# Fitting an antibody to a DUF1653 domain-containing protein

How can an antibody grip a surface that is greasy in some places and charged in others? This site on a DUF1653 domain-containing protein mixes nonpolar side chains, glutamates, arginines and exposed backbone. Covering the nonpolar parts releases water, but any polar group buried along the way needs a new partner.

Target sequence: MTEIKPGKYKHFKGAVYEVLGIAKHSETLDELVLYQHDGQYWVRPVAMFLETIERSGRIMPRFEFIGE

Starting antibody Fv: VH: EVQLVESGPALVKPTQTLTLTCSFSGFSLSTSTIGVSWIRQPPGKALEWLALILSNPAVLYITYSSSLKTRLTISKDTSKSQVVLTMTNMDPVDTATYYCARLLVISEGSYLKFDLWGRGTLVTVSS VL: QPVLTQPPSASGTPGQRVTISCSGSSSNIGSNGVSWYQQVPGTAPKLLIYGNDKRASGVPDRFSGSKSATSASLAISGLQSEDEADYYCAARESRNTFNAVFGGGTKLTVL

Modelled complex:
């Protein structure tokens, strides 16, 4: 059970993505984050979207909500 | 100063619903890098992972053990720094020590670490 | 059956090196990092190793971890009597979820 607020998320490398919602894969039932960048739709497994990175000793989110 | 403490009934009758509370201090569920998980251990047996909650203002992620998911509900009360686990239809085989633990999620290497555990609370299911 | 397989017991004498294995699958250990926990009888588990080979704060350097393919190993060199405990490996079930799986545990006896 996953809730991810739709809106703008900043990737740790600087690009901004528009999260549209969560879908289920029709075969596996895995939850996928649906997002858009440069006119293209993408999906990413929720767990991979929520993963974190380590930079300069700090742990930070791969995708950070920055607004609607 | 960082700690977690489990609380709940020591004795539950078969078929009843168990409600356990994890009260924590020294951290918050305000980032997606920190979560709270429940793990149980029947007397003399192995650890069994039950559930996880991760959250921040934009995200709520909840997941359960596949074998027990129909019986489990995990929730949070941010104002009280608490996480609550509910387990329905208890049976004597569910007798165990129940732990809550802090989970840190680290994407590089794709690993989880349970870096802080409560002392556990024994729940006996008996008529 | 636990998803991760450990020998149910291991033993050694003080000063020896012992290893404890943890066998999984391509989806768990094969794709994700392994952590190890020590549980002294009557106490809560304590994190020893995370990310396959990184020691938690305060853990002596005689504890080490490794991973190869779908298996992981915990090694304890210079075995001491206080190392007598149960040891559990853990990993993510897959890259698609944060579900964790634990090994069945290994009871280490120091002779």
């Amino acid at each position: 059970m996953t809730e991810i607020k739709p809106g703008k998320y900043k990737h740790f490398k600087g690009a901004v993505y528009e999260v549209l919602g969560i879908a289920k894969h029709s075969e596996t039932l895995d939850e996928l984050v649906l997002y858009q960048h440069d006119g293209q739709y993408w999906v990413r497994p929720v767990a991979m979207f929520l993963e974190t990175i380590e930079r300069s000793g700090r742990i930070m989110p791969r995708f950070e909500f920055i607004g609607e | 100063e960082v700690q977690l403490v489990e609380s709940g009934p020591a004795l539950v009758k078969p078929t009843q619903t168990l409600t356990l509370t994890c009260s924590f201090s020294g951290f918050s569920l305000s980032t997606s890098t920190i979560g709270v998980s429940w793990i149980r251990q029947p007397p003399g047996k192995a650890l069994e992972w039950l559930a996880l909650i991760l959250s921040n203002p934009a995200v709520l992620y909840i997941t359960y053990s596949s074998s027990l998911k129909t019986r489990l509900t995990i929730s949070k009360d941010t104002s009280k720094s608490q996480v609550v686990l509910t387990m329905t239809n208890m049976d004597p085989v569910d007798t165990a020590t129940y732990y809550c633990a802090r989970l840190l999620v680290i994407s590089e290497g794709s690993y989880l670490k349970f870096d802080l555990w409560g002392r556990g609370t024994l729940v006996t299911v008996s008529s | 059956q636990p998803v991760l397989t450990q020998p149910p017991s291991a033993s050694g004498t003080p000063g020896q090196r012992v290893t404890i294995s943890c066998s999984g699958s391509s989806s768990n250990i094969g794709s994700n990092g392994v952590s190890w926990y020590q549980q002294v009888p009557g106490t809560a588990p304590k994190l020893l190793i995370y990310g396959n080979d990184k020691r938690a704060s305060g853990v002596p350097d005689r504890f080490s971890g490794s991973k190869s393919a779908t298996s992981a190993s915990l090694a304890i060199s210079g075995l001491q009597s206080e190392d007598e405990a149960d040891y559990y490996c853990a990993a993510r079930e897959s890259r698609n979820t944060f579900n964790a799986v634990f090994g069945g545990g290994t009871k280490l006896t120091v002779l």

All structures here are computed, and every outcome is calculated from the modelled interface rather than measured. HC and LC denote the antibody's heavy and light chains, each numbered sequentially rather than by an antibody scheme. Each round tests one swap on the incumbent, the best design so far.

## Round 1: HC T33E

HC Thr33, in CDR-H1, rests against target Thr52 and Ile59. What happens when it becomes a longer, charged glutamate?

Predicted binding is essentially unchanged, so the starting design stays. Glutamate touches Thr52 but loses Ile59 and finds no salt bridge, suggesting that the lost contact matters little.

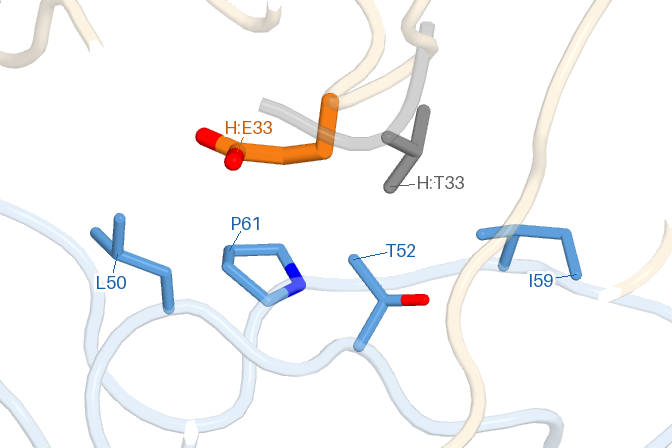
HC T33E near target Leu50, Thr52, Ile59 and Pro61, with the old side chain gray, the new one orange and target residues blue. Throughout, dashed lines are the polar contacts of just the one model drawn; only those that persist from model to model count as bonds in the text.

## Round 2: HC L60P

HC Leu60, in CDR-H2, lies against target Met1 and Glu3 and forms a backbone hydrogen bond with Glu3. How does proline fare here?

Predicted affinity falls sharply, and the swap is dropped. The modelled pose is too uncertain to read contacts from. Proline lacks an amide hydrogen and restricts backbone angles, so it probably disrupts the pairing with the target's first strand.

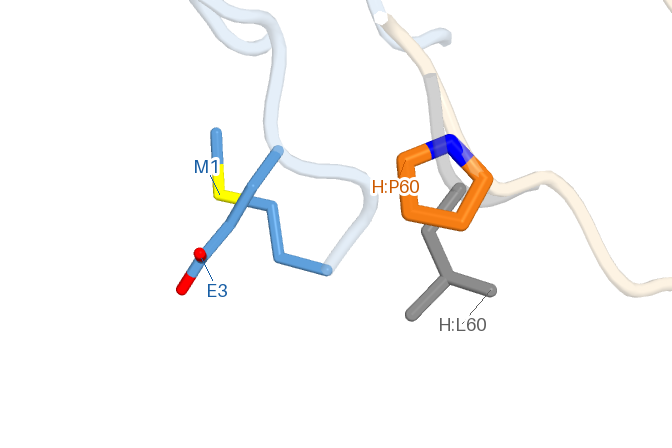
HC L60P with target Met1 and Glu3.

## Round 3: LC R92K

LC Arg92, in CDR-L3, forms a salt bridge with target Glu51. What does lysine do in its place?

Predicted affinity is about the same, and arginine stays. Lysine makes the same bridge, so either positive group appears to serve.

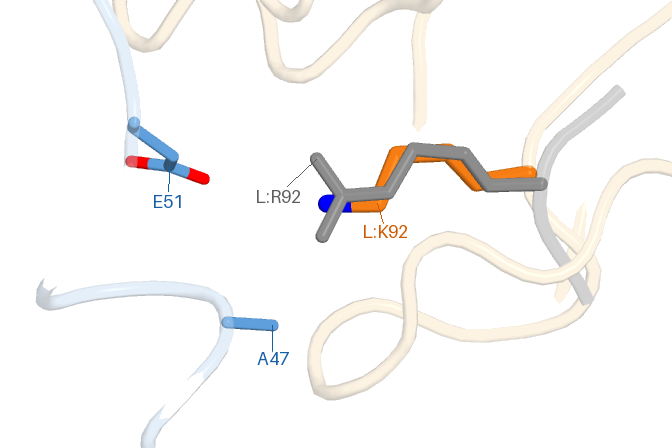
LC R92K with target Ala47 and Glu51.

## Round 4: HC A58V

HC Ala58, in CDR-H2, touches target Phe65 and shares a backbone hydrogen bond with target Lys5. What follows from valine's extra bulk?

The incumbent holds, with little change in predicted binding. Valine keeps both interactions and also leans on Lys5. There seems to be room for it, but little reward for filling that room.

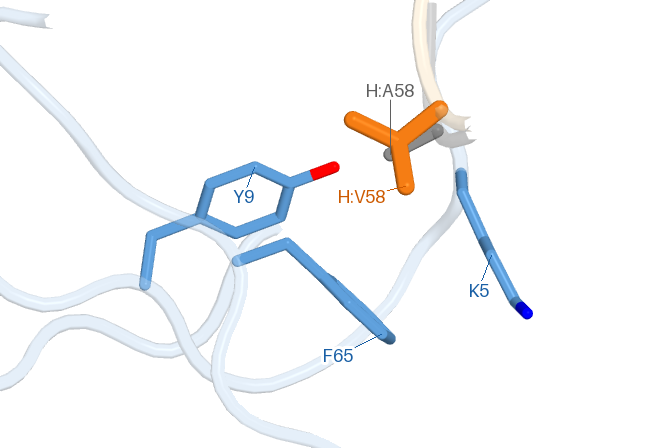
HC A58V with target Lys5, Tyr9 and Phe65.

## Round 5: LC R95I

LC Arg95, in CDR-L3, lies against target Met48 and makes another salt bridge to target Glu51. What if it becomes nonpolar isoleucine?

Predicted affinity hardly moves, and the swap is set aside. Isoleucine loses the bridge and only grazes target Ala47 and Met48. This bridge looks dispensable, perhaps because LC Arg92 already pairs with the glutamate.

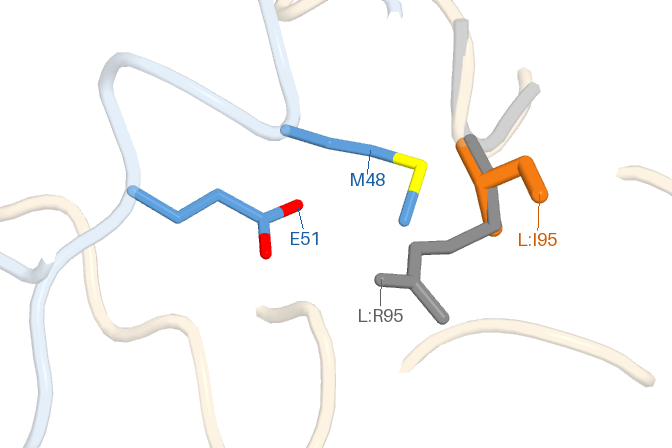
LC R95I with target Met48 and Glu51.

## Round 6: HC V59F

HC Val59, in CDR-H2, contacts target Leu50. How does an aromatic ring compare?

Predicted binding is much the same, so valine remains. Phenylalanine keeps Leu50 and reaches target Ile4, while neighbouring HC Leu60 loses contact with target Met1. The gain and loss may offset each other.

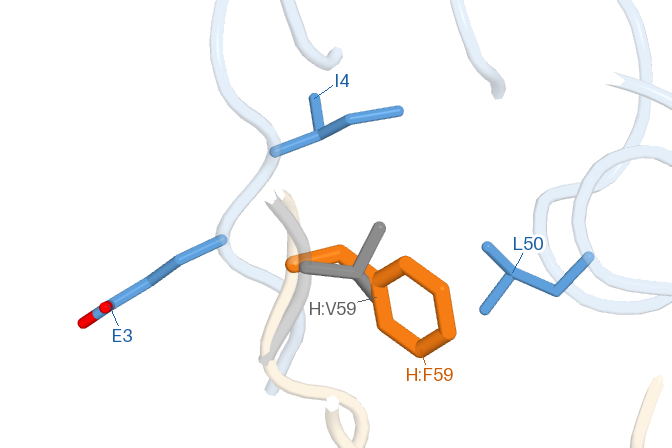
HC V59F with target Glu3, Ile4 and Leu50.

## Round 7: HC V105A

HC Val105, in CDR-H3, hydrogen-bonds through its backbone to target Thr52. What comes of trimming it to alanine?

Predicted affinity increases, and this design becomes the incumbent. Alanine bonds backbone to backbone with Thr52, and HC Thr33 gains a backbone hydrogen bond to that residue too. The valine side chain was not packing on the target, and shrinking it may let the loop settle more comfortably.

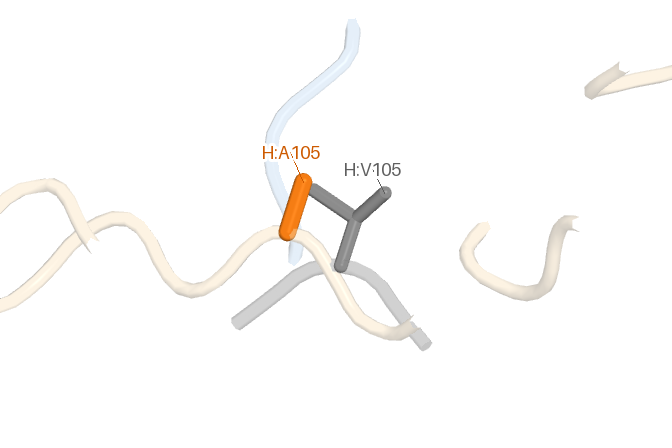
HC V105A, with no target residue near enough to be drawn.

## Round 8: LC R95P

LC Arg95 still touches target Met48 and pairs with target Glu51. What is the effect of proline here?

Predicted binding is reduced, and arginine stays. Proline keeps the Met48 contact but loses the bridge. Isoleucine gave up that bridge without evident cost, so the likelier cause is proline's constraint on the CDR-L3 backbone.

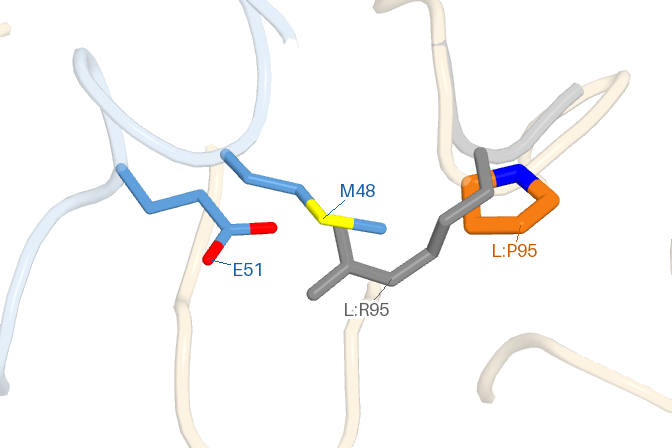
LC R95P with target Met48 and Glu51.

## Round 9: LC R92Y

LC Arg92 retains its salt bridge to target Glu51. How does tyrosine, polar but neutral, perform?

This swap is expected to reduce affinity greatly and is discarded. Tyrosine makes no stable contact with the target. Contacts around target Thr52 rearrange, and HC Ser107 loses a hydrogen bond to Glu51. Since lysine was tolerated, the position probably needs a positive charge, though the ring may also fit poorly.

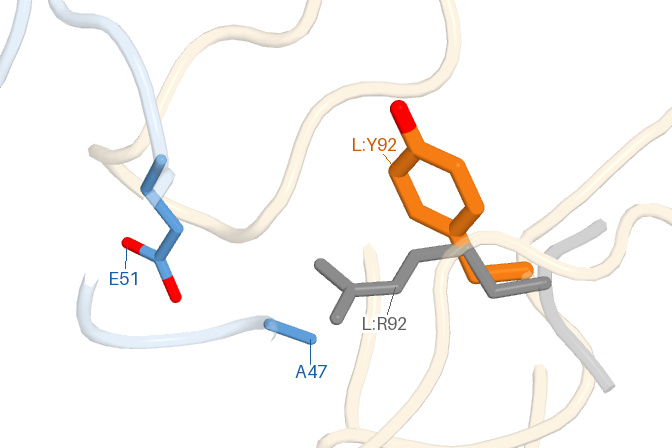
LC R92Y with target Ala47 and Glu51.

## Round 10: HC D115I

HC Asp115, at the base of CDR-H3, has no lasting contact with the target. What happens when isoleucine replaces it?

Predicted affinity is higher, and the swap joins V105A in the incumbent. Isoleucine also stays clear of the target. HC Ile106 gains contact with target Glu54, while hydrogen bonds from HC Thr33 to target Thr52 and LC Asn96 to target Asp30 disappear. These shifts do not clearly explain the gain, which may reflect a change in loop shape.

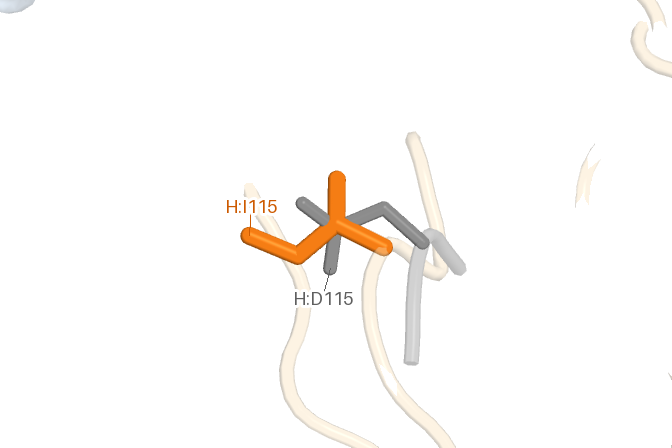
HC D115I, with no target residue within drawing range.

## Round 11: HC V59I

HC Val59 still sits against target Leu50. What does the one extra carbon of isoleucine do?

Predicted binding is about level, leaving the incumbent in place. Like phenylalanine, isoleucine touches both Leu50 and target Ile4. Reaching Ile4 apparently adds little.

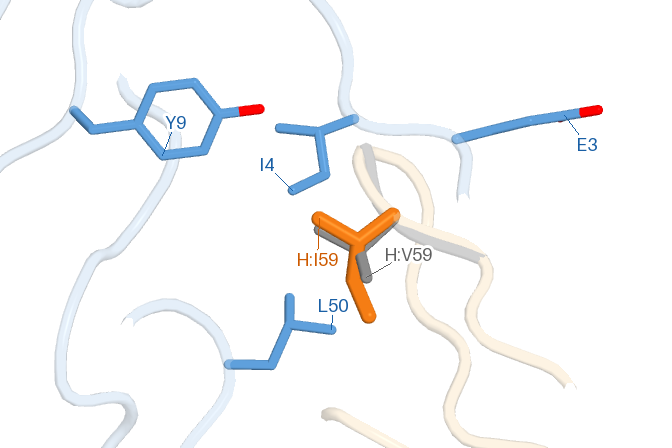
HC V59I with target Glu3, Ile4, Tyr9 and Leu50.

## Round 12: LC F98W

LC Phe98, in CDR-L3, lies across target Ala47, Leu50 and Glu51. How does the larger tryptophan fare?

The swap is expected to enhance affinity and is carried forward. Tryptophan gives up Glu51, keeps Ala47 and Leu50, and hydrogen-bonds to the Ala47 backbone. Its ring NH, which phenylalanine lacks, plausibly lets it cover a nonpolar patch while satisfying a carbonyl.

Elsewhere, HC Leu54 meets target Leu50, HC Thr33 meets target Pro61, and LC Asn96 regains its bond to target Asp30. HC Glu108 loses contact with target Ile53.

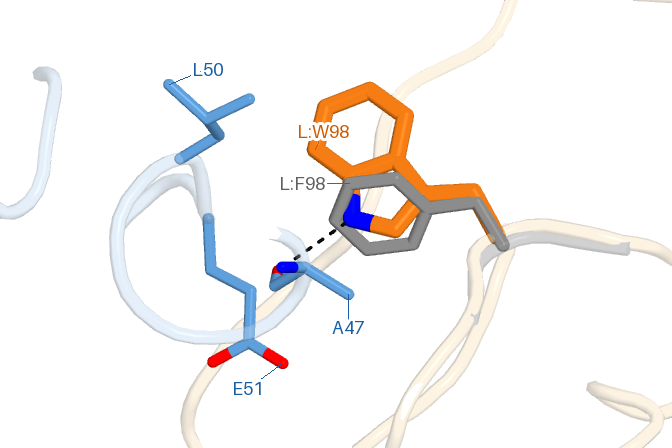
LC F98W with target Ala47, Leu50 and Glu51.

## Round 13: HC V59I

HC Val59 contacts target Leu50, which LC Trp98 now also covers. How does isoleucine do in this setting?

Again predicted affinity is nearly unchanged, and valine stays. Isoleucine adds target Ile4 as before, while HC Thr33 loses target Pro61. The position seems indifferent among the nonpolar residues tried.

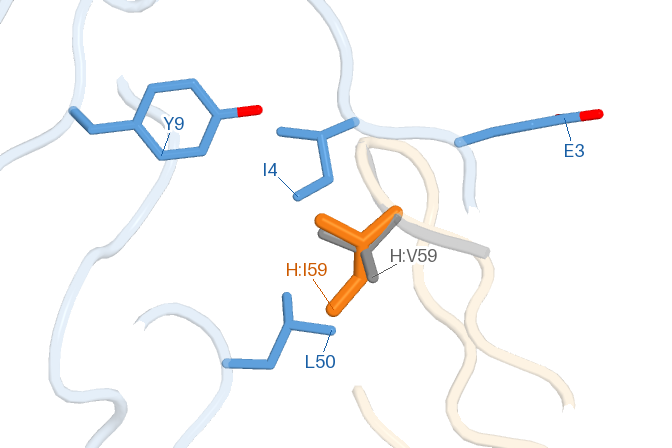
HC V59I with target Glu3, Ile4, Tyr9 and Leu50.

## Round 14: HC L54I

HC Leu54, in CDR-H2, touches target Leu50. What happens with its isomer, isoleucine?

Predicted affinity is far lower, so leucine is kept. Isoleucine makes no consistent target contact. LC Trp98 shifts from Leu50 toward target Glu51, HC Ser107 loses its bond to Glu51, and HC Thr33 leaves target Pro61. A new contact between HC Ala58 and target Tyr9 does not compensate. Branching closer to the backbone probably upsets the shared packing around Leu50.

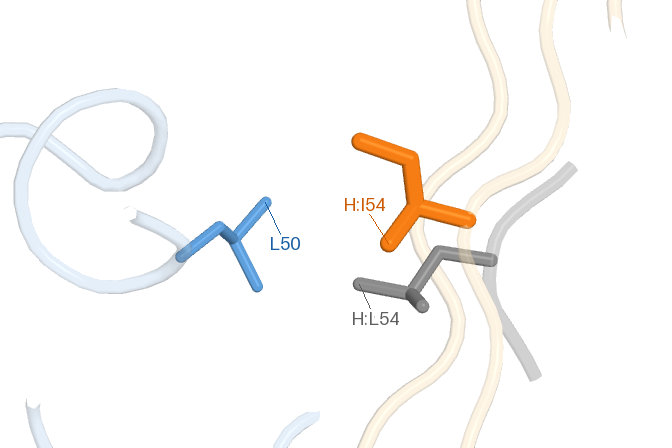
HC L54I with target Leu50.

## Round 15: LC N99D

LC Asn99, in CDR-L3, has no persistent target contact. What does the negative charge of aspartate do here?

Predicted binding is effectively unchanged, and the incumbent stands. Aspartate does not engage the target either, so its charge is probably too far away to matter.

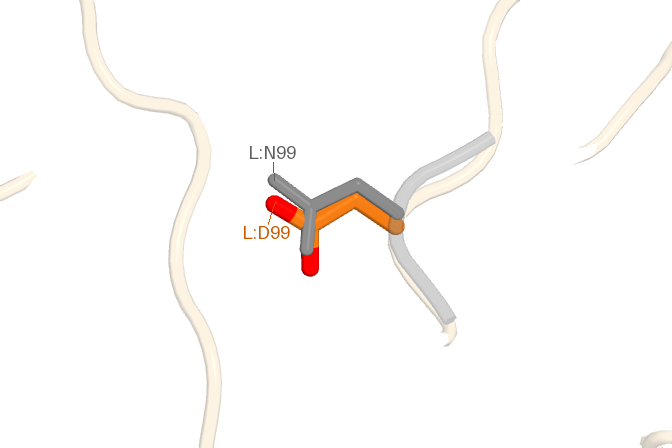
LC N99D, with no target residue close enough to appear.

## Round 16: HC I106L

HC Ile106, in CDR-H3, rests on target Thr52. How does leucine compare?

Predicted affinity decreases steeply, and the swap is rejected. Leucine only brushes target Thr52, Ile53 and Glu54. The wider shifts match those of round 14, including LC Trp98 leaving target Leu50 and HC Ser107 losing its bond to target Glu51. Isoleucine's branching favors an extended backbone and may hold this loop against the target's strand.

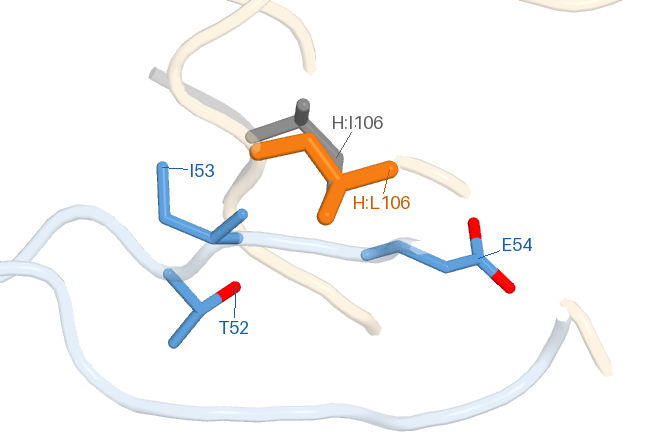
HC I106L with target Thr52, Ile53 and Glu54.

## The resulting design

The best design carries HC V105A, HC D115I and LC F98W. Its predicted affinity is far higher than that of the starting antibody, and its interface is modelled with confidence.

Final sequence: VH: EVQLVESGPALVKPTQTLTLTCSFSGFSLSTSTIGVSWIRQPPGKALEWLALILSNPAVLYITYSSSLKTRLTISKDTSKSQVVLTMTNMDPVDTATYYCARLLAISEGSYLKFILWGRGTLVTVSS VL: QPVLTQPPSASGTPGQRVTISCSGSSSNIGSNGVSWYQQVPGTAPKLLIYGNDKRASGVPDRFSGSKSATSASLAISGLQSEDEADYYCAARESRNTWNAVFGGGTKLTVL

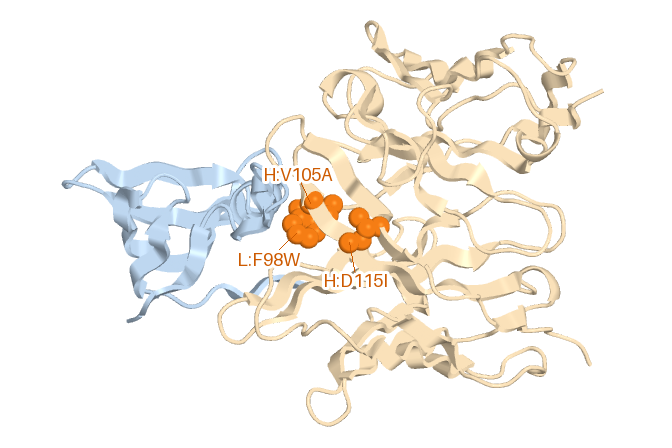
The whole final complex, with the target pale blue, the antibody pale orange and side chains that differ from the start as orange spheres.

## What does this target want from a binder?

The predictions favor backbone pairing in two places. HC Ala58, Leu60 and Ile62 bond to target Lys5, Glu3 and Met1, while HC Ala105 and Ser107 bond to target Thr52. In CDR-H3, they prefer small alanine at HC 105, isoleucine at HC 106 and, for unclear reasons, isoleucine over aspartate at HC 115.

Around target Leu50, they favor closely fitted nonpolar side chains: leucine at HC 54 and tryptophan at LC 98, which also bonds to the backbone of target Ala47. HC Tyr61 and Val59 complete this cluster, and the latter tolerates larger nonpolar residues without benefit.

Target Glu51 appears to need arginine or lysine at LC 92, whereas the charge at LC 95 is optional. The final model also pairs HC Glu108 with target Arg55 and HC Lys113 with target Glu54, though no swap tests those bridges.

The predictions argue against proline at HC 60 or LC 95, tyrosine at LC 92, and exchanging leucine and isoleucine at HC 54 or 106, where shape seems to matter even when size stays the same.